Nanobody substitutions against a Brugia timori SH2 domain protein

The target is an SH2 domain-containing protein from Brugia timori, and the sequence shown may be just one domain of it. The site spans strands carrying aromatic and aliphatic side chains, neighbouring polar loops and the start of a helix.

Target sequence: MSRDETDALLNARGVNGDYLVRDSESNPGDYSISLKAAGRNKHFWVQVDTTNKSFKIGTRTFVTMDDLLKHYMASPIYTNDKTNERLFLIKPLPR

Starting nanobody (VHH): QVQLVESGGGLVQAGGSLRLSCAASGLTLSNYDMGWFRQAPGKEREFVAAIFINGITKYADSVKGRFTISRDNSKNTQYLQMNSLKPEDTAVYYCAATRTLGTTRPEDYEYWGQGTQVTVSS

Modelled complex:
């Protein structure tokens, strides 16, 4: 699923905080987390480290994707210092 | 108050070089994904280069091998070294910053400089 297809799906069926994990278009073998937001949806590169069998996002590393997702349910995955917007992963987009 | 200020643009002959600088204030550059975008008259803003918070860099295919993005966290400044310039590189170049991660799309960037003109004559 492309980023544009994911945006269309999140906008048609999601509420703020709904997310999807998809294959990265820009980085084959990696993932992206796409998050429904009030304005533009947010997209975050998750790098797969096959050597250490881990997942990297920004400067953080997690043993599993599940650990990564749980972390960002409890801590903001996105902040905007201009607007003070803080976004969390709430739940996967319903089927 | 966030401010991104580009400098180093100008007129240069084809084959020449320029180094663009983007000084940041009101944000710590090392906490953001940083990018360079450009816009020629009548065209949409397009991705040129990015340096991500984790140090990984990306380049548009049209500039790979000619342009190098870098940052100096101690000066809160990013740079774009532009070598082997071509007339098609003529554009206004914009510095940009975002809290999203790993993106090269201009619509994902939240902070923008006012731009610096680069003109490459044949």
């Amino acid at each position: 699923m492309s980023r544009d297809e994911t945006d269309a799906l999140l906008n048609a069926r999601g509420v703020n905080g709904d997310y999807l994990v998809r294959d990265s278009e820009s980085n084959p073998g990696d993932y992206s987390i796409s998050l429904k937001a009030a304005g533009r949806n947010k997209h975050f590169w998750v790098q797969v480290d096959t050597t250490n069998k881990s997942f990297k996002i920004g400067t953080r590393t997690f043993v599993t994707m599940d650990d990564l997702l749980k972390h960002y349910m409890a801590s903001p995955i996105y902040t905007n210092d201009k607007t003070n917007e803080r976004l969390f992963l709430i739940k996967p987009l319903p089927r | 108050q966030v401010q991104l200020v580009e400098s180093g643009g100008g007129l240069v002959q084809a084959g020449g070089s320029l180094r663009l600088s983007c000084a940041a204030s009101g944000l710590t550059l090392s906490n953001y994904d940083m990018g360079w975008f450009r816009q020629a008259p009548g065209k949409e803003r397009e991705f040129v280069a990015a340096i991500f918070i984790n140090g990984i860099t990306k380049y548009a295919d049209s500039v790979k091998g000619r342009f190098t993005i870098s940052r100096d966290n101690s000066k809160n400044t990013q740079y774009l070294q532009m070598n082997s310039l071509k007339p098609e590189d003529t554009a206004v170049y914009y510095c940009a910053a975002t809290r999203t991660l790993g993106t090269t799309r201009p619509e994902d960037y939240e902070y923008w400089g006012q731009g610096t003109q680069v003109t490459v004559s044949s």

Residues are numbered sequentially along each chain, not by an antibody scheme. All structures and binding effects here are model predictions, and experiments might show something different. Each round makes one substitution in the parent sequence, meaning the best design so far.

Round 1. In the nanobody's CDR1, Tyr32 hydrogen-bonds to the target's Asp81. What does Y32W do?

Prediction: Predicted affinity falls sharply, and the model cannot place the variant reliably. Tryptophan lacks the hydroxyl, and its larger ring may not fit beside this target loop.

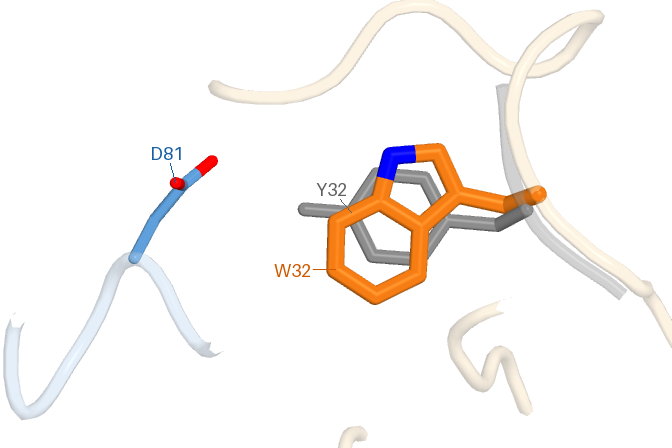
Y32W beside target Asp81, with the old side chain gray, the new one orange and target residues blue. In every panel, a dashed line is a polar contact in that particular model; the text follows the consensus of the predictions, so the two can differ.

Round 2. Leu101 in CDR3 rests against target Phe44, Ile57 and Gly58, and its backbone hydrogen-bonds to that of Trp45. How does L101A fare?

Prediction: The variant is far less likely to bind, by the model, and has no dependable docking position. A methyl group probably leaves this hydrophobic patch underfilled.

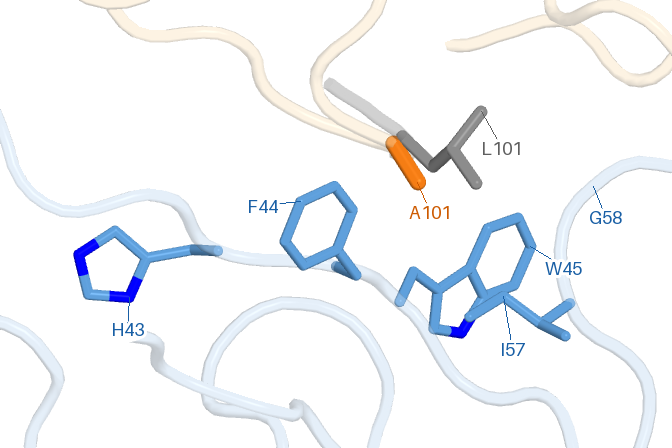
L101A with target Phe44, Trp45, Ile57 and Gly58.

Round 3. What if the same leucine, lying against target Phe44, Ile57 and Gly58, is changed by L101Y?

Prediction: This is predicted to weaken binding greatly, again leaving the placement uncertain. With both a smaller and a larger residue losing, the patch appears to suit leucine's size and shape.

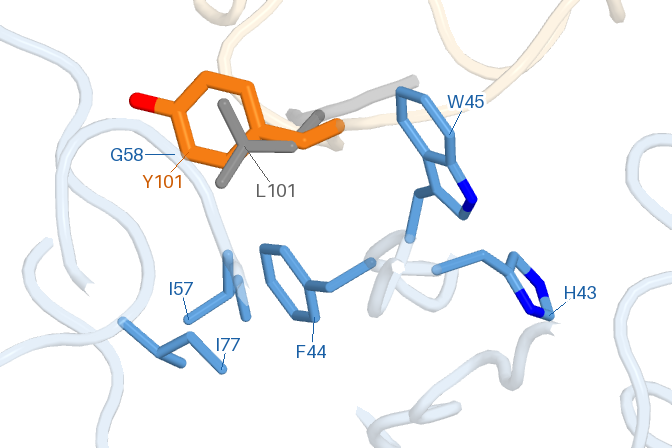
L101Y with target Phe44, Ile57, Gly58 and Ile77.

Round 4. Asn54 in CDR2 only grazes target Trp45, Gln47 and Gly58. What follows from N54D?

Prediction: Predicted affinity drops steeply, and no convincing complex emerges. Such light contacts do not explain the loss, though a negative charge may be costly beside this uncharged surface.

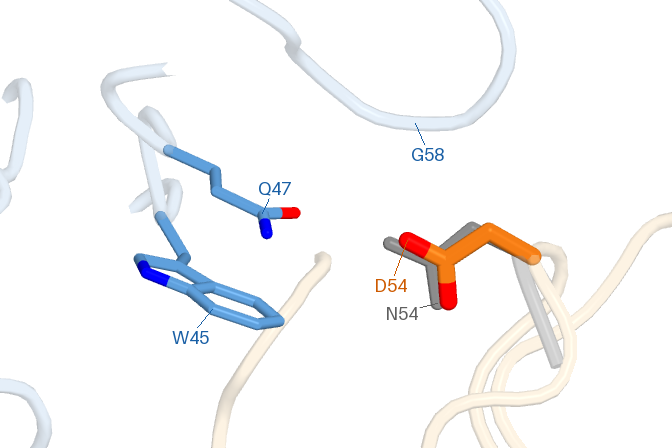
N54D near target Trp45, Gln47 and Gly58.

Round 5. Arg99 in CDR3 lies against target Tyr78 and Thr79, hydrogen-bonds to Thr79 and forms a salt bridge with Asp81. What is the effect of R99Y?

Prediction: Binding becomes much less likely, by the model. The tyrosine contacts target Ile77, Tyr78 and Thr79, and the binder's Glu110 gains a hydrogen bond to Asn80. These apparently cannot replace arginine's long, flexible chain and polar tip.

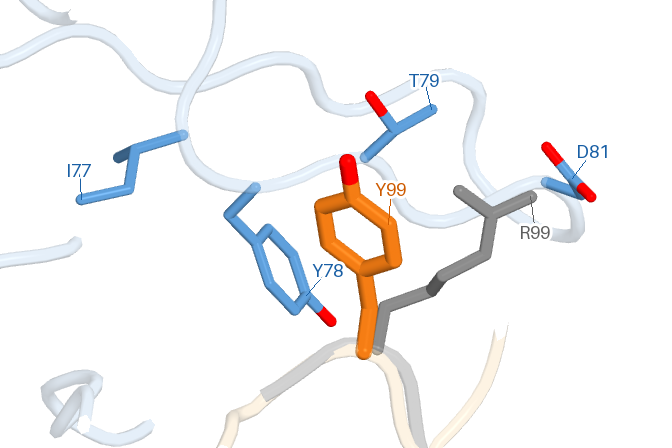
R99Y with target Ile77, Tyr78, Thr79 and Asp81.

Round 6. Glu110 in CDR3 touches and hydrogen-bonds to target Tyr78. How does E110D compare?

Prediction: Predicted affinity rises, and E110D enters the parent sequence. Asp110 keeps the hydrogen bond and adds a salt bridge with target Arg40, while the binder's Asp108 gains a salt bridge and a backbone hydrogen bond to that arginine. The shorter acid probably helps gather negative charge around Arg40. That seems to outweigh losing Tyr32's bond to target Asp81 and Glu107's packing against Arg40.

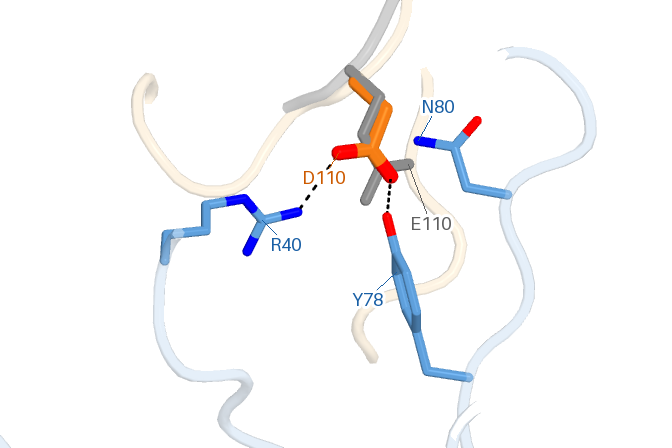
E110D with target Arg40, Tyr78 and Asn80.

Round 7. The binder's Asp110 now pairs with target Arg40 and hydrogen-bonds to Tyr78. What does D110S bring?

Prediction: It is predicted to weaken binding severely, and the model settles on no trustworthy arrangement. Serine can hydrogen-bond, but probably lacks the charge and reach that aspartate supplies.

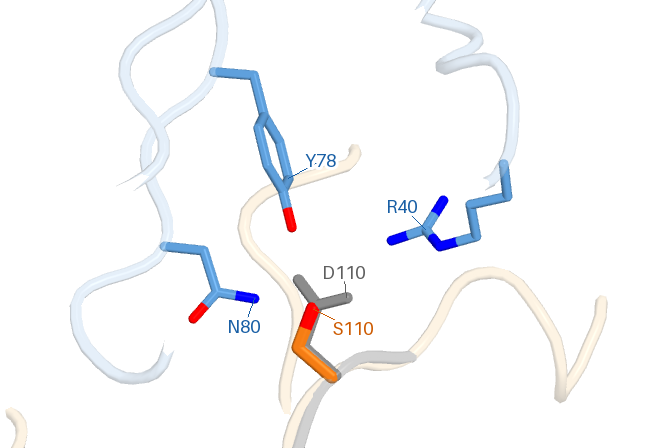
D110S with target Arg40, Tyr78 and Asn80.

Round 8. Asp108 in CDR3 forms salt bridges with target Arg3 and Arg40, and its backbone hydrogen-bonds to Arg40. What happens with D108T?

Prediction: Predicted affinity plunges, and the binding orientation becomes unclear. Neutral threonine presumably cannot balance the charge of the arginines.

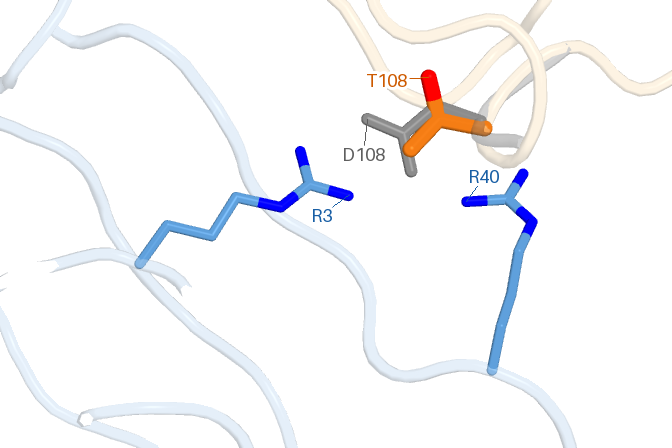
D108T with target Arg3 and Arg40.

Round 9. In the current parent sequence, the binder's Arg99 simply lies against target Tyr78 and Thr79. How does R99I fare?

Prediction: By the model, it is much less likely to bind. Ile99 touches only Tyr78, and the binder's Leu101 loses its backbone bond to target Trp45 and its contacts with Ile57 and Gly58. The Asp81 salt bridge is already absent from this parent, so arginine may matter for the way it lets CDR3 sit, which neither isoleucine nor tyrosine seems to reproduce.

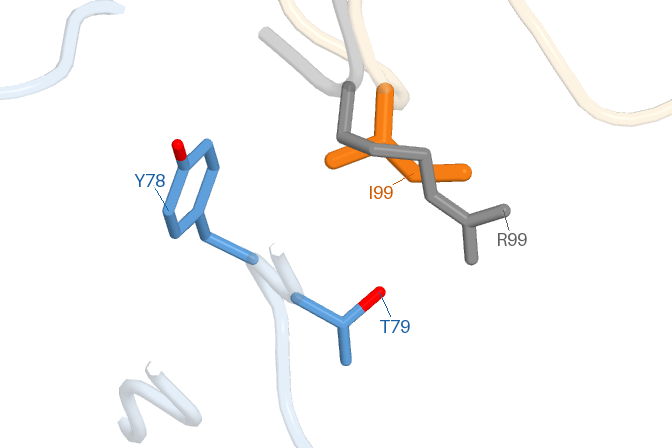
R99I with target Tyr78 and Thr79.

Round 10. What does D108F do in place of the binder aspartate that bridges target Arg3 and Arg40?

Prediction: A large fall in predicted affinity follows, with no well-defined complex. An aromatic ring can stack on arginine, but here it removes the charge and may also crowd the site.

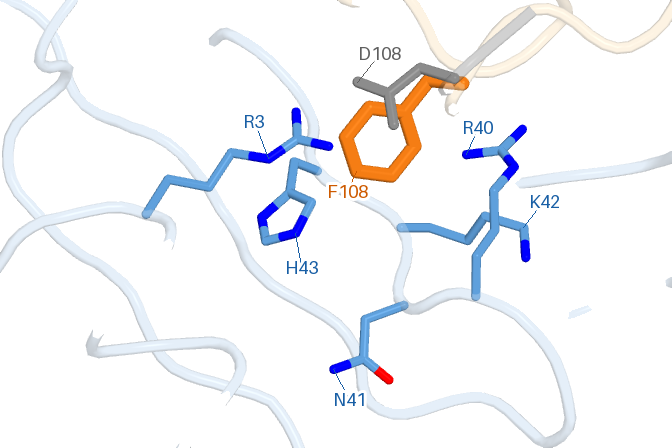
D108F with target Arg3, Arg40, Asn41, Lys42 and His43.

Round 11. And what of D108N, which puts an amide where the binder's acid meets target Arg3 and Arg40?

Prediction: It is predicted to weaken binding markedly, and its docking is unreliable. Asparagine is nearly the same shape as aspartate, which points to charge as the missing property.

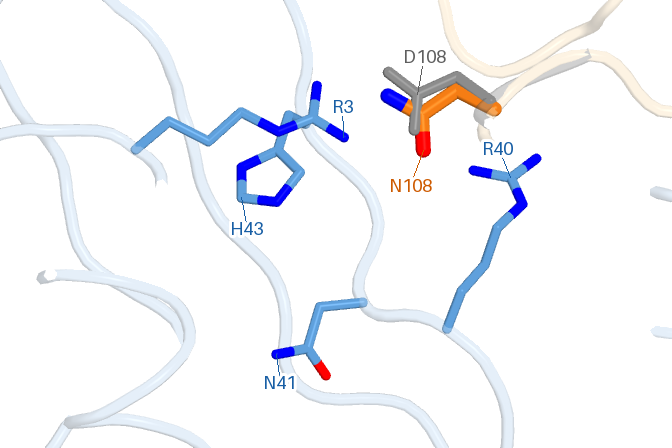
D108N with target Arg3, Arg40, Asn41 and His43.

Round 12. Ile56 in CDR2 leans on target Trp45. What comes of I56V?

Prediction: The variant is more likely to bind, by the model, and becomes the parent sequence. Valine keeps the Trp45 contact, and the binder's Leu101 gains a backbone hydrogen bond to the backbone of target His43. Trimming a carbon may let the nanobody settle closer to this strand, though the link is indirect.

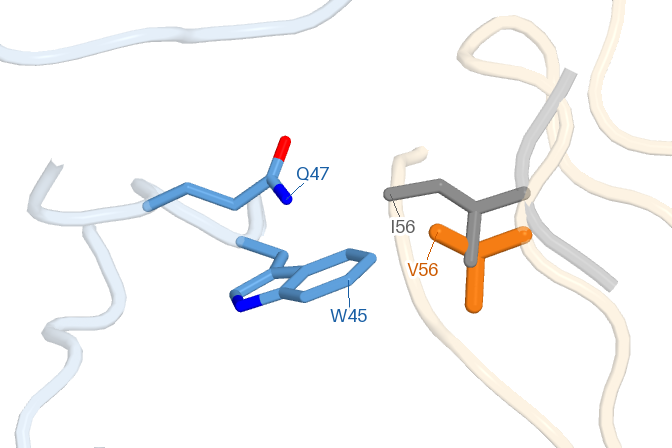
I56V with target Trp45 and Gln47.

Round 13. Arg105 in CDR3 forms a salt bridge with target Asp4 and lies against Arg3, a like charge. What is the result of R105T?

Prediction: Predicted affinity falls a long way. Thr105 hardly reaches Arg3, and the salt bridge is gone. Elsewhere the binder loses Thr100's contact with target Lys42, Leu101's backbone bond to His43, and a hydrogen bond to Gln47 that Asn54 makes in the parent. Arginine's hold on the helix probably outweighs any repulsion.

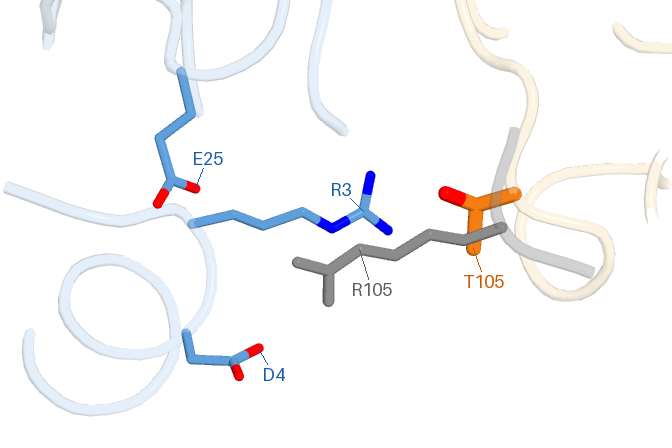
R105T with target Arg3, Asp4 and Glu25.

Round 14. With Val56 in place, the binder's Asp108 still bridges target Arg3 and Arg40. How does D108N fare in this background?

Prediction: Once more it is far less likely to bind, by the model, and cannot be positioned with confidence. The CDR2 change apparently does not make the charge dispensable.

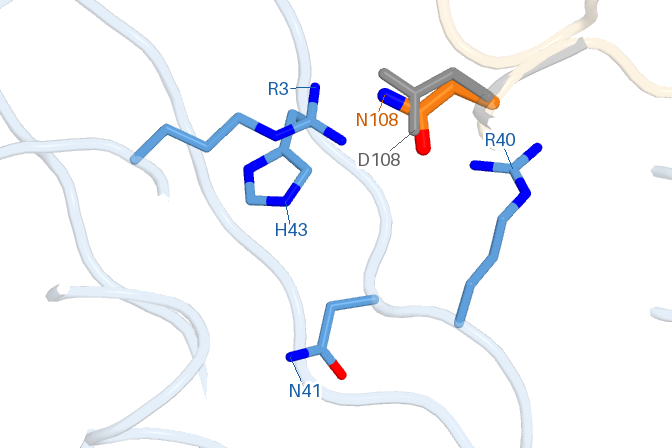
D108N with target Arg3, Arg40, Asn41 and His43.

Round 15. Thr100 in CDR3 sits against target Lys42 and Tyr78. What does T100E do?

Prediction: It is predicted to strengthen binding and is carried forward. Glu100 keeps both contacts, adds a salt bridge with target Arg40 and hydrogen-bonds to the backbone of His43, although the binder's Asp110 stops packing against Tyr78. A long acidic side chain likely suits this basic region because it can both pack and reach polar partners.

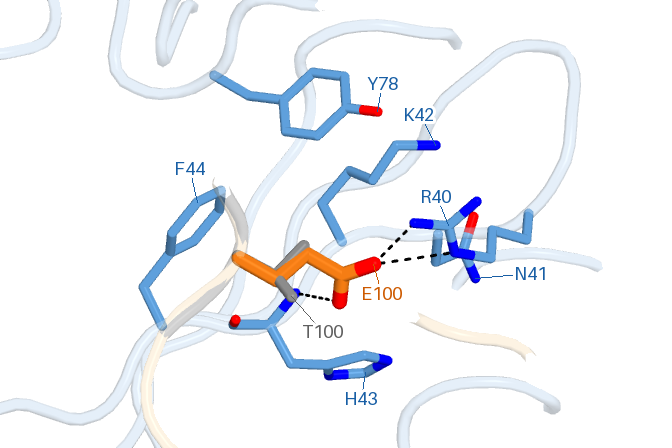
T100E with target Arg40, Lys42, His43 and Tyr78.

Round 16. Alongside the new glutamate, the binder's Asp108 retains its salt bridges with target Arg3 and Arg40. What is the effect of D108S?

Prediction: Predicted affinity declines sharply. Ser108 hydrogen-bonds to Arg3 and keeps the backbone bond to Arg40, but makes no salt bridge. The binder's Glu100 also loses contact with target Tyr78, and Leu101 with Gly58. As with the other neutral residues here, the missing charge is the likely cause.

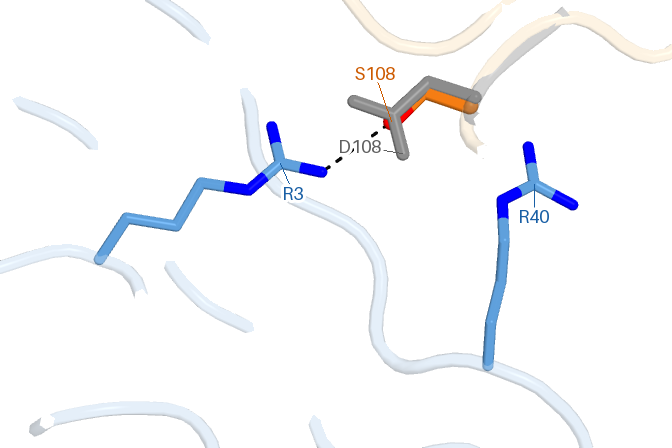
D108S with target Arg3 and Arg40.

The best design combines E110D, I56V and T100E. It is far more likely to bind than the starting nanobody, by the model, and its interface is predicted with confidence.

Final sequence: QVQLVESGGGLVQAGGSLRLSCAASGLTLSNYDMGWFRQAPGKEREFVAAIFINGVTKYADSVKGRFTISRDNSKNTQYLQMNSLKPEDTAVYYCAATRELGTTRPEDYDYWGQGTQVTVSS

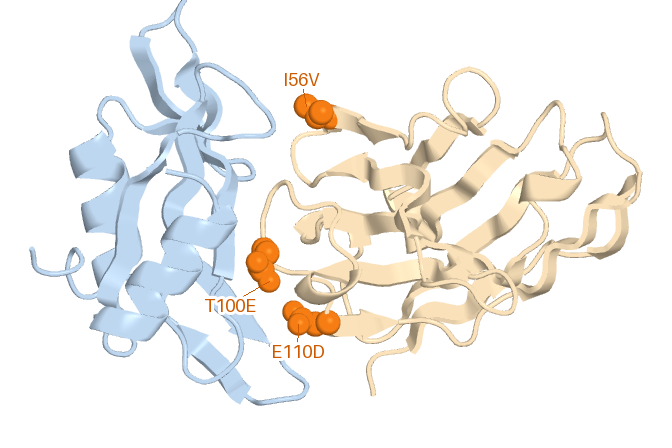
The whole final complex, with the target pale blue, the binder pale orange and side chains that differ from the start as orange spheres.

Against this target, the predictions favor acidic CDR3 side chains around Arg40: glutamate at binder position 100, aspartate at 110, and aspartate at 108, where it also reaches Arg3. They favor leucine at 101, covering target Phe44, Ile57 and Gly58 while its backbone pairs with His43 and Trp45. Arginine is preferred at 99, along target Tyr78, and at 105, by Asp4. In CDR2, a compact valine at 56 suits Trp45, and neutral asparagine at 54 suits Gln47. Binder residues Phe52, Ile53, Lys58, Glu107 and Tyr111 also make contacts but are untested.

The predictions argue against neutral residues at 108, serine at 110, a much smaller or bulkier side chain at 101, exchanging either arginine for the uncharged residues tried, and tryptophan at 32. Negative charge is favored by the target's basic patch, but not at position 54.